# Reading a minibinder interface on a phage tail assembly chaperone

The surface this binder covered on the phage tail assembly chaperone (TAC) was made largely of helices. It offered a greasy patch of methionine and leucine side chains, bordered by loops and charged residues. The binder, a 92-residue miniprotein, laid its first and fourth helices across that patch.

Target sequence: MANVRGDVTLKARGKTYRLWLGMSVLAELQAEHGDDFLERMEPPKDAAANWMPPLTIVRDTFIAALQRYHADEADRWLVDDIMAENGDAFEALMNGSGPDADAAHAGKPKARKAAARR

Starting binder sequence: SIQKIADILDDILARVMRTYGKNGGNISIDEVISIIEETMKEAGEDSKEMVRQFKEFAKENGVSGSGTRVFRVALRFLLKLYIELEELAASQ

Every structure here was computed, and every binding outcome was a prediction from those modeled complexes rather than a measurement.

At the start, binder helix 1 reached target residues Arg5, Trp20, Gly22, Met23, Leu26 and Met94. Helix 4 ran from the target's Met23 toward its Leu38, Glu39 and Glu42. Each candidate below made swaps in the best binder so far, called the parent sequence, and was compared with it.

## 1. Arg15Lys + Arg18Val

In binder helix 1, Arg15 sat near the like-charged target Arg5, while Arg18 grazed target Asn95 and Gly96. Upon these swaps, the complex was predicted to form less readily, and the parent sequence stayed.

Lys15 held no lasting contact, and Val18 grazed the same pair as before. The binder shifted, separating its Asp10 from target Trp20 and its Leu79 from target Leu38. Those losses may explain the setback.

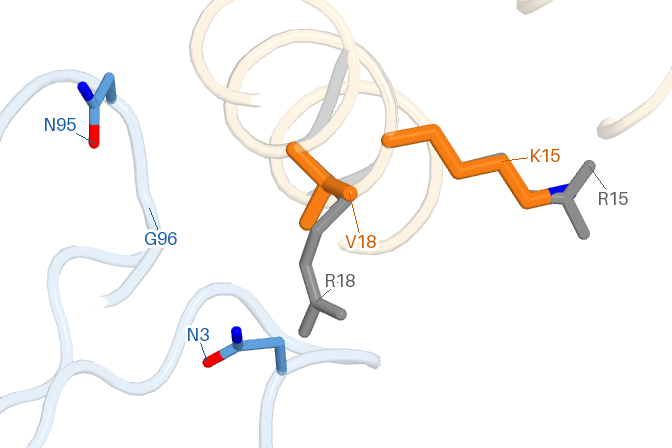
Arg18Val and Arg15Lys near target Asn3, Asn95 and Gly96, with the old binder laid onto the new pose, old side chains in gray, new ones in orange and target residues in blue. Throughout, dashed lines are the polar contacts of just the one model drawn; the discussion ignores those that don't recur across predictions.

## 2. Leu9Pro + Arg18Asn

Binder Leu9 lightly touched target Met23, and Arg18 lay at the edge of the site by target Asn95 and Gly96. Following the swaps, the target was expected to be bound far worse than by the parent sequence, so both were dropped.

Pro9 still brushed target Met23, and Asn18 brushed Asn95. In a shifted pose, binder Tyr20 met target Asn95 while binder Arg72 stopped resting against target Glu39. Proline lacks the backbone hydrogen that a helix needs, so a distorted helix 1 was a plausible cause.

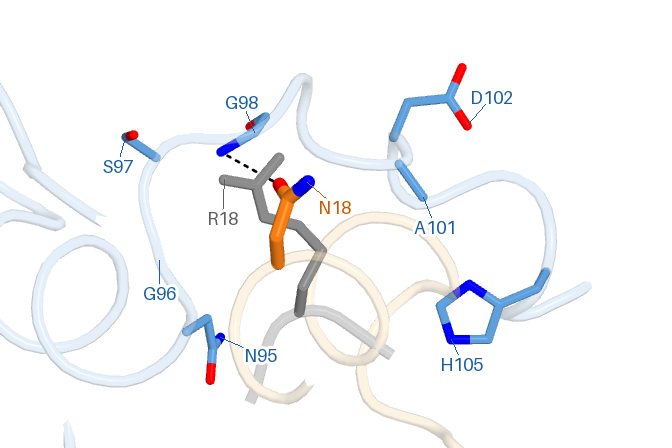
Arg18Asn near target Asn95, Gly96, Ser97 and Gly98.

## 3. Arg18Thr + Leu79Tyr

This candidate changed the peripheral Arg18 along with Leu79, which nestled from binder helix 4 among target Met23, Leu26, Ala27 and Leu38. Carrying both swaps, the binder was severely impaired in predicted binding and was set aside.

It could not be placed reliably on the target, leaving no new contacts to inspect. Tyrosine may have been too bulky, and its hydroxyl too polar, for the hollow that leucine had filled.

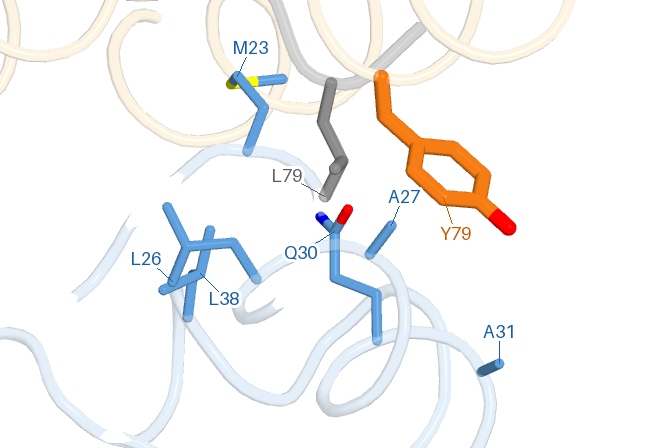
Leu79Tyr among target Met23, Leu26, Ala27, Gln30, Ala31 and Leu38.

## 4. Glu42Tyr + Leu75Asn

The binder's own Glu42, in helix 2, had no regular partner on the target, whereas its Leu75 in helix 4 rested against target Leu38. Given these swaps, the model expected greatly diminished binding, and neither was kept.

No dependable pose emerged. Leu75Asn was the likelier culprit, since it put a polar amide where two leucines had shielded each other from water, but it was not tried alone.

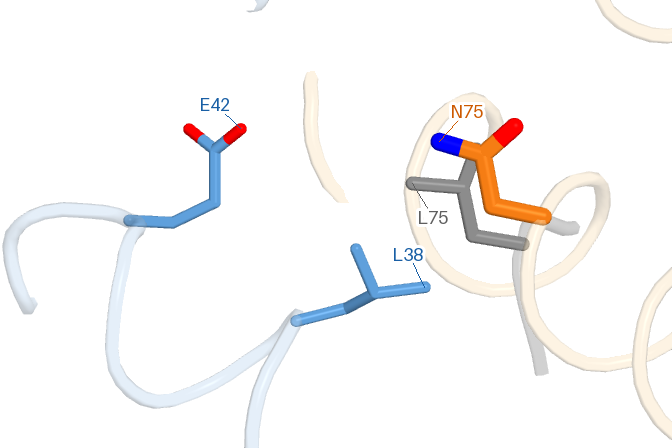
Leu75Asn beside target Leu38 and Glu42.

## 5. Asp10Val + Leu75Phe

Binder Asp10 lay against target Trp20 and Met23 and hydrogen-bonded to the Met23 backbone. Binder Leu75 leaned on target Leu38. Upon their replacement, the modeled complex formed much less readily, so the parent sequence stood.

The binding geometry was left uncertain. Valine's side chain cannot make aspartate's hydrogen bond, and phenylalanine might have crowded target Leu38. Either or both could have done the damage.

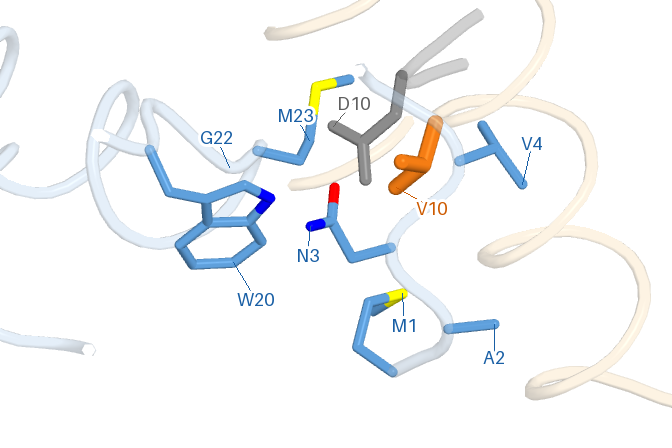
Asp10Val near target Trp20, Gly22, Met23 and the target's N-terminal residues.

## 6. Arg18Ile + Phe71Leu

Binder Phe71, in helix 4, lay against target Glu42, and Arg18 skimmed target Asn95 and Gly96. Following these swaps, the target was predicted to be bound less well, and the candidate was discarded.

The binder moved, bringing Ile18 against target Gly6 and leaving Leu71 only a glancing contact with target Met94. Target Asn95 gained packing from binder Tyr20 and a backbone hydrogen bond with binder Gly21. These additions apparently did not make up for losing the ring, the arginine or the original pose.

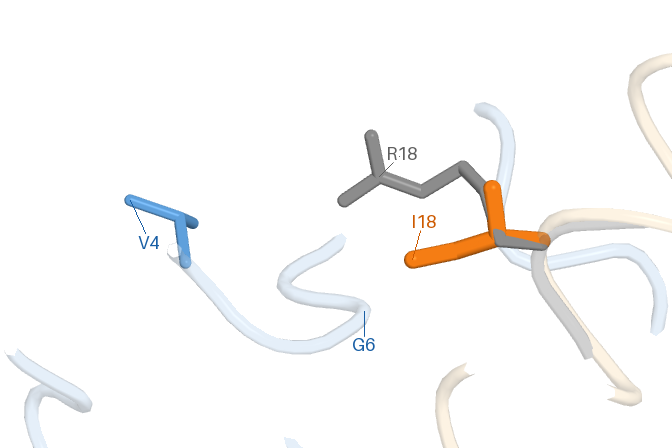
Arg18Ile near target Val4 and Gly6, with the old binder laid onto the new pose.

## 7. Lys22Ala + Tyr82Trp

Binder Lys22, in helix 1, made no consistent contact, while Tyr82 in helix 4 covered target Met23, Ser24 and Ala27. Carrying the pair, the binder was essentially unchanged in predicted binding, and the parent sequence was retained.

Ala22 stayed clear of the target. Trp82 covered target Met23 and Ser24 but not Ala27, and binder Asp11 gained a salt bridge to target Arg5. Position 82 seemed to have room for a larger ring.

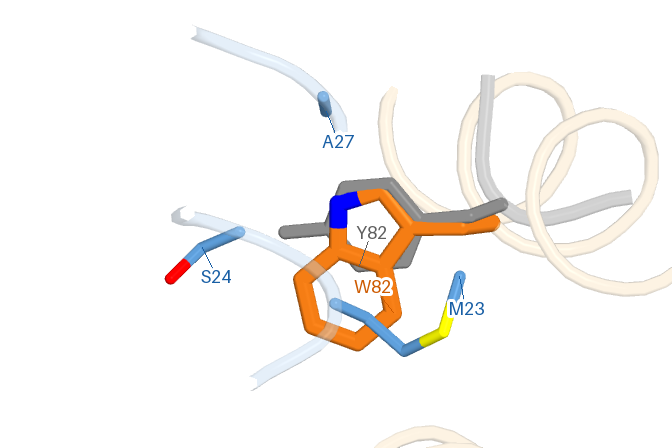
Tyr82Trp beside target Met23, Ser24 and Ala27.

## 8. Asp10Ser + Arg15Ile

Binder Asp10 supplied the hydrogen bond to the target's Met23 backbone, and Arg15 faced target Arg5. Given both swaps, the model expected much weaker binding, and they went no further.

The prediction settled on no trustworthy pose. Removing a positive charge near target Arg5 might have eased repulsion, but any such benefit was outweighed, perhaps because a short, neutral serine could not anchor the helix as aspartate had.

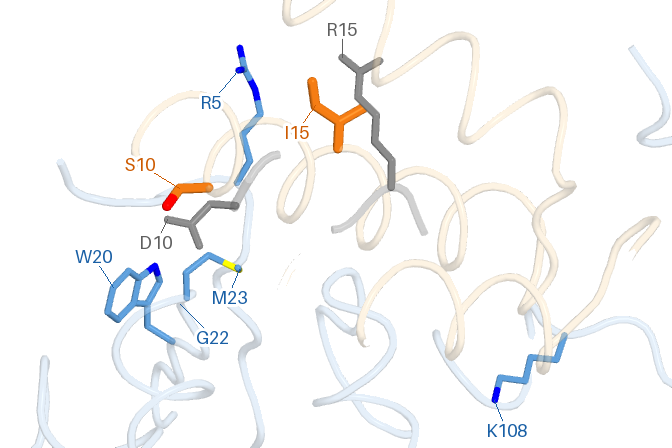
Asp10Ser and Arg15Ile with target Arg5, Trp20, Gly22, Met23 and Lys108.

## 9. Asp11Tyr + Leu79Met

Binder Asp11 just reached target Arg5, while Leu79 filled the hollow lined by target Met23, Leu26, Ala27 and Leu38. Upon these swaps, the complex was computed to form less readily, and both were left behind.

Tyr11 also only grazed target Arg5. Met79 kept most of leucine's partners, trading target Ala27 for Gln30. Flexible methionine may have fitted less snugly than branched leucine, though losing a negative charge near target Arg5 could also have mattered.

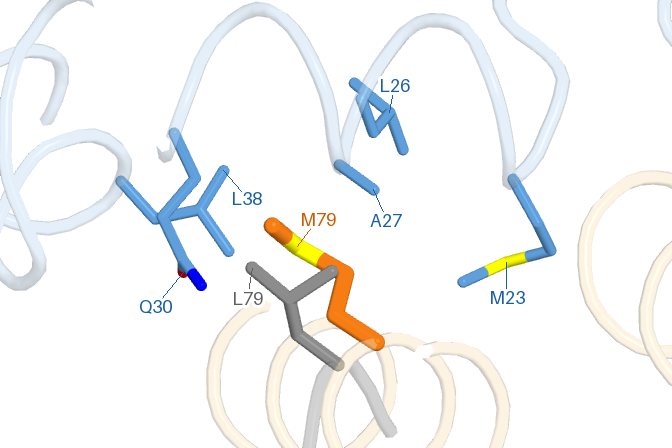
Leu79Met among target Met23, Leu26, Ala27, Gln30 and Leu38.

## 10. Lys22Val + Tyr82Val

Valine replaced both binder Lys22, which had no stable partner, and Tyr82, whose ring spanned target Met23, Ser24 and Ala27. Following the change, the target was predicted to be bound far worse, so the parent sequence remained.

No convincing placement was found. Valine probably covered too little of the surface that tyrosine or tryptophan could reach. It is also a poor helix former, which could have hurt at either position.

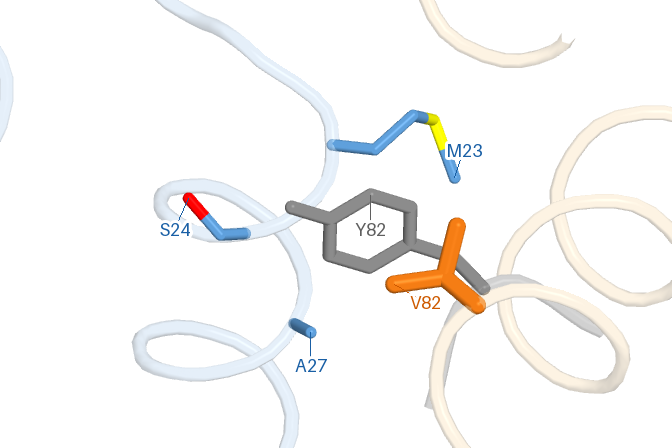
Tyr82Val beside target Met23, Ser24 and Ala27.

## 11. Ala14Ser + Gly21Asn

Two small residues in binder helix 1 changed: Ala14, tucked against target Arg5, and Gly21, just touching target Asn95. Carrying these swaps, the binder was greatly impaired in computed binding and was not taken forward.

Ser14 still met target Arg5, and Asn21 hydrogen-bonded to target Ser97, while binder Asp10 lost its contact with target Trp20. These modest changes did not readily explain so large a drop.

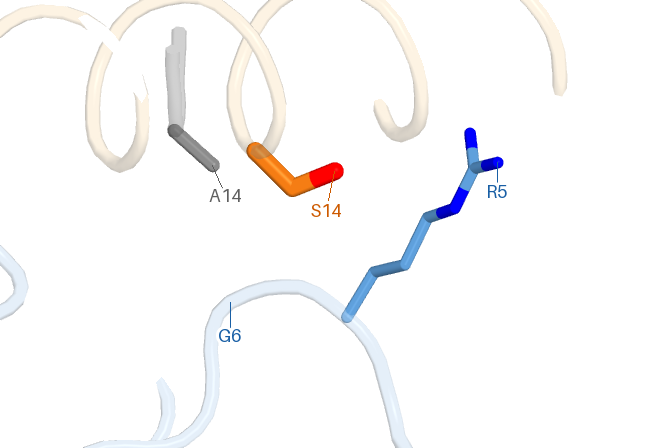
Ala14Ser next to target Arg5 and Gly6.

## 12. Arg18Leu + Lys22Gly

Binder Arg18 had only faint contact with target Asn95 and Gly96, and Lys22 had no persistent contact at all. Given these swaps, the model expected diminished binding, and neither was adopted.

Leu18 settled against target Val4, Gly22 found no partner, and binder Leu79 lost target Leu38. Glycine may have loosened helix 1. Every candidate that replaced Arg18 fared worse, hinting at a role beyond its light contacts, although each carried a second swap.

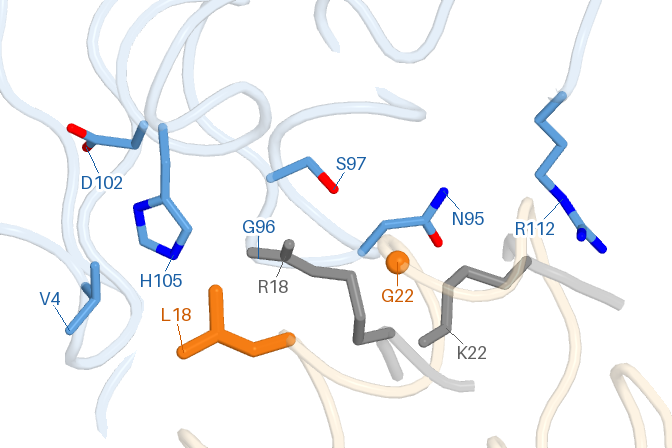
Arg18Leu and Lys22Gly with target residues including Val4, Asn95, Gly96 and Ser97.

## 13. Tyr82Phe + Ile83Ser

In binder helix 4, Tyr82 lay over target Met23, Ser24 and Ala27, and Ile83 brushed target Gln30. Upon both swaps, the complex was predicted to form about as readily as before, and the parent sequence stayed.

Phe82 kept all of tyrosine's partners, while Ser83 made no lasting contact. Together with the tryptophan and valine candidates, this suggested that position 82 depended on its ring and could spare the hydroxyl.

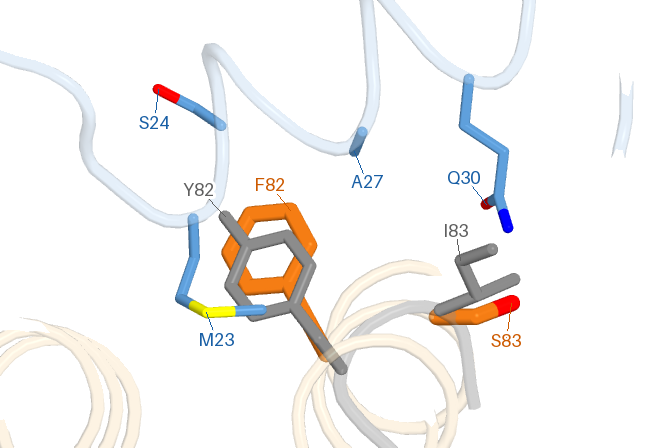
Tyr82Phe and Ile83Ser with target Met23, Ser24, Ala27 and Gln30.

## 14. Arg72His + Ile83Leu

Binder Arg72, in helix 4, lay against target Glu39 and Glu42 and formed a salt bridge with Glu39. Ile83 skimmed target Gln30. Following these swaps, the target was predicted to be bound far better, and this candidate became the parent sequence.

His72 kept the contact with target Glu42, and Leu83 lightly touched target Ala27 and Gln30. Nearby, binder Arg69 formed a salt bridge with target Glu42, and binder Arg76 settled onto target Leu38 and Glu39. A shorter residue at 72 may have made room for those arginines, and leucine may have steadied the helix, but the two effects could not be separated.

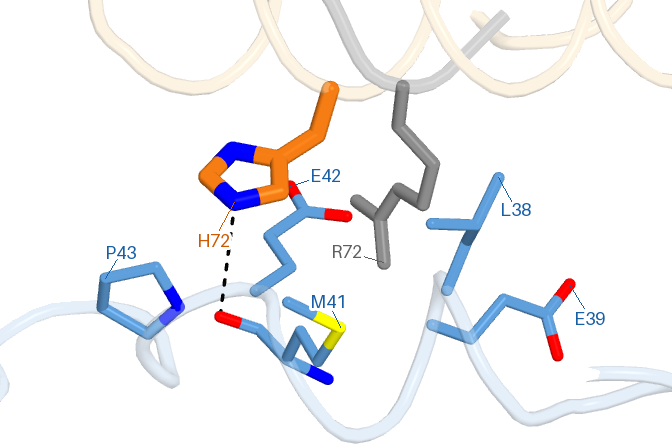
Arg72His with target Leu38, Glu39, Met41, Glu42 and Pro43.

## 15. Gly25Asn + His72Phe

Binder Gly25 sat in a loop without a regular target contact, and the newly installed His72 rested on target Glu42. Carrying both swaps, the binder was improved in predicted binding and took over as the parent sequence, with Leu83 retained.

Asn25 lay against target Glu91 and hydrogen-bonded to it and to Asn95. Phe72 contacted target Met41, Glu42, Pro43 and Met94, and binder Phe71 also reached Met94. The nonpolar ring probably suited the methionine and proline surface beside the acidic residues, though the new hydrogen bonds could equally have contributed.

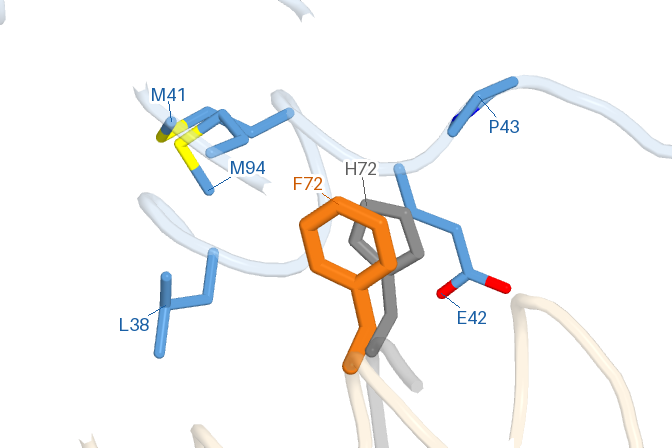
His72Phe among target Leu38, Met41, Glu42, Pro43 and Met94.

## 16. Asp10Ser + Arg69Met

In this parent sequence, binder Asp10 still met target Trp20 and hydrogen-bonded to the Met23 backbone, while Arg69 now only grazed target Glu42. Given these swaps, the model expected diminished binding, so neither was kept.

Met69 grazed target Glu42 much as arginine had. Ser10 lost the hydrogen bond and the Trp20 contact, keeping only a faint touch on target Met23. That pointed to Asp10 as the likelier loss, consistent with the other candidates that replaced it.

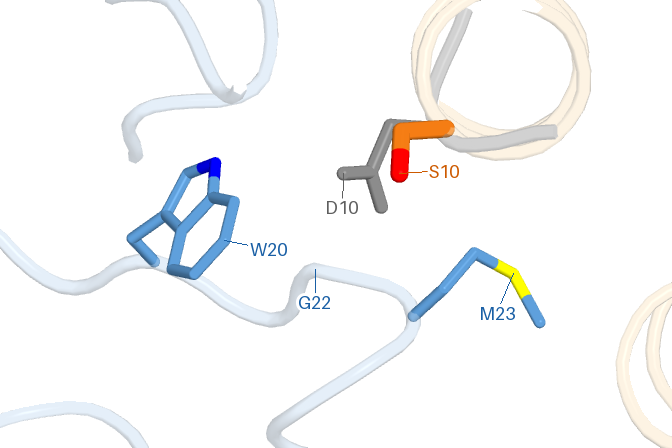
Asp10Ser beside target Trp20, Gly22 and Met23.

## What this target wants from a binder

The best design was candidate 15, which differed from the start by Gly25Asn + Arg72Phe + Ile83Leu. It was predicted to bind far better than the starting binder, through a confidently modeled interface.

Final binder sequence: SIQKIADILDDILARVMRTYGKNGNNISIDEVISIIEETMKEAGEDSKEMVRQFKEFAKENGVSGSGTRVFFVALRFLLKLYLELEELAASQ

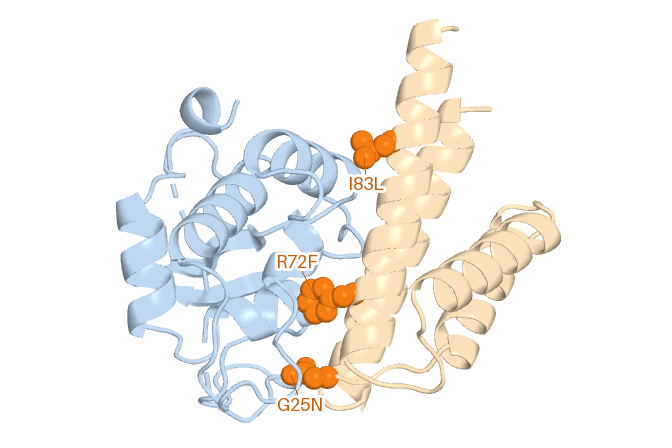
The whole final complex, with the target in pale blue, the binder in pale orange and side chains that differ from the start as orange spheres.

The predictions favored a hydrophobic center, with binder Leu13, Leu75, Leu78 and Leu79 covering target Met23, Leu26 and Leu38. Beside it, they favored aspartate at binder position 10 to hydrogen-bond to the target's Met23 backbone, and an aromatic ring at 82, where tyrosine, phenylalanine and tryptophan fared similarly.

Farther out, the best design placed Phe72 against target Met41, Glu42, Pro43 and Met94, with binder Met17 and Phe71 also on Met94. Polar links lined the rim, from binder Asn25 to target Glu91 and Asn95, and from binder Arg76 to target Glu39.

Because swaps came in pairs, the lessons for single positions remained inferences. The predictions disfavored candidates that removed the binder's Asp10 or Arg18, replaced Leu75 or Leu79, took the ring from 71 or 82, put proline or glycine into helix 1, or made Ala14 and Gly21 larger and polar. They favored keeping the leucine center and its aspartate anchor intact while extending contacts around them.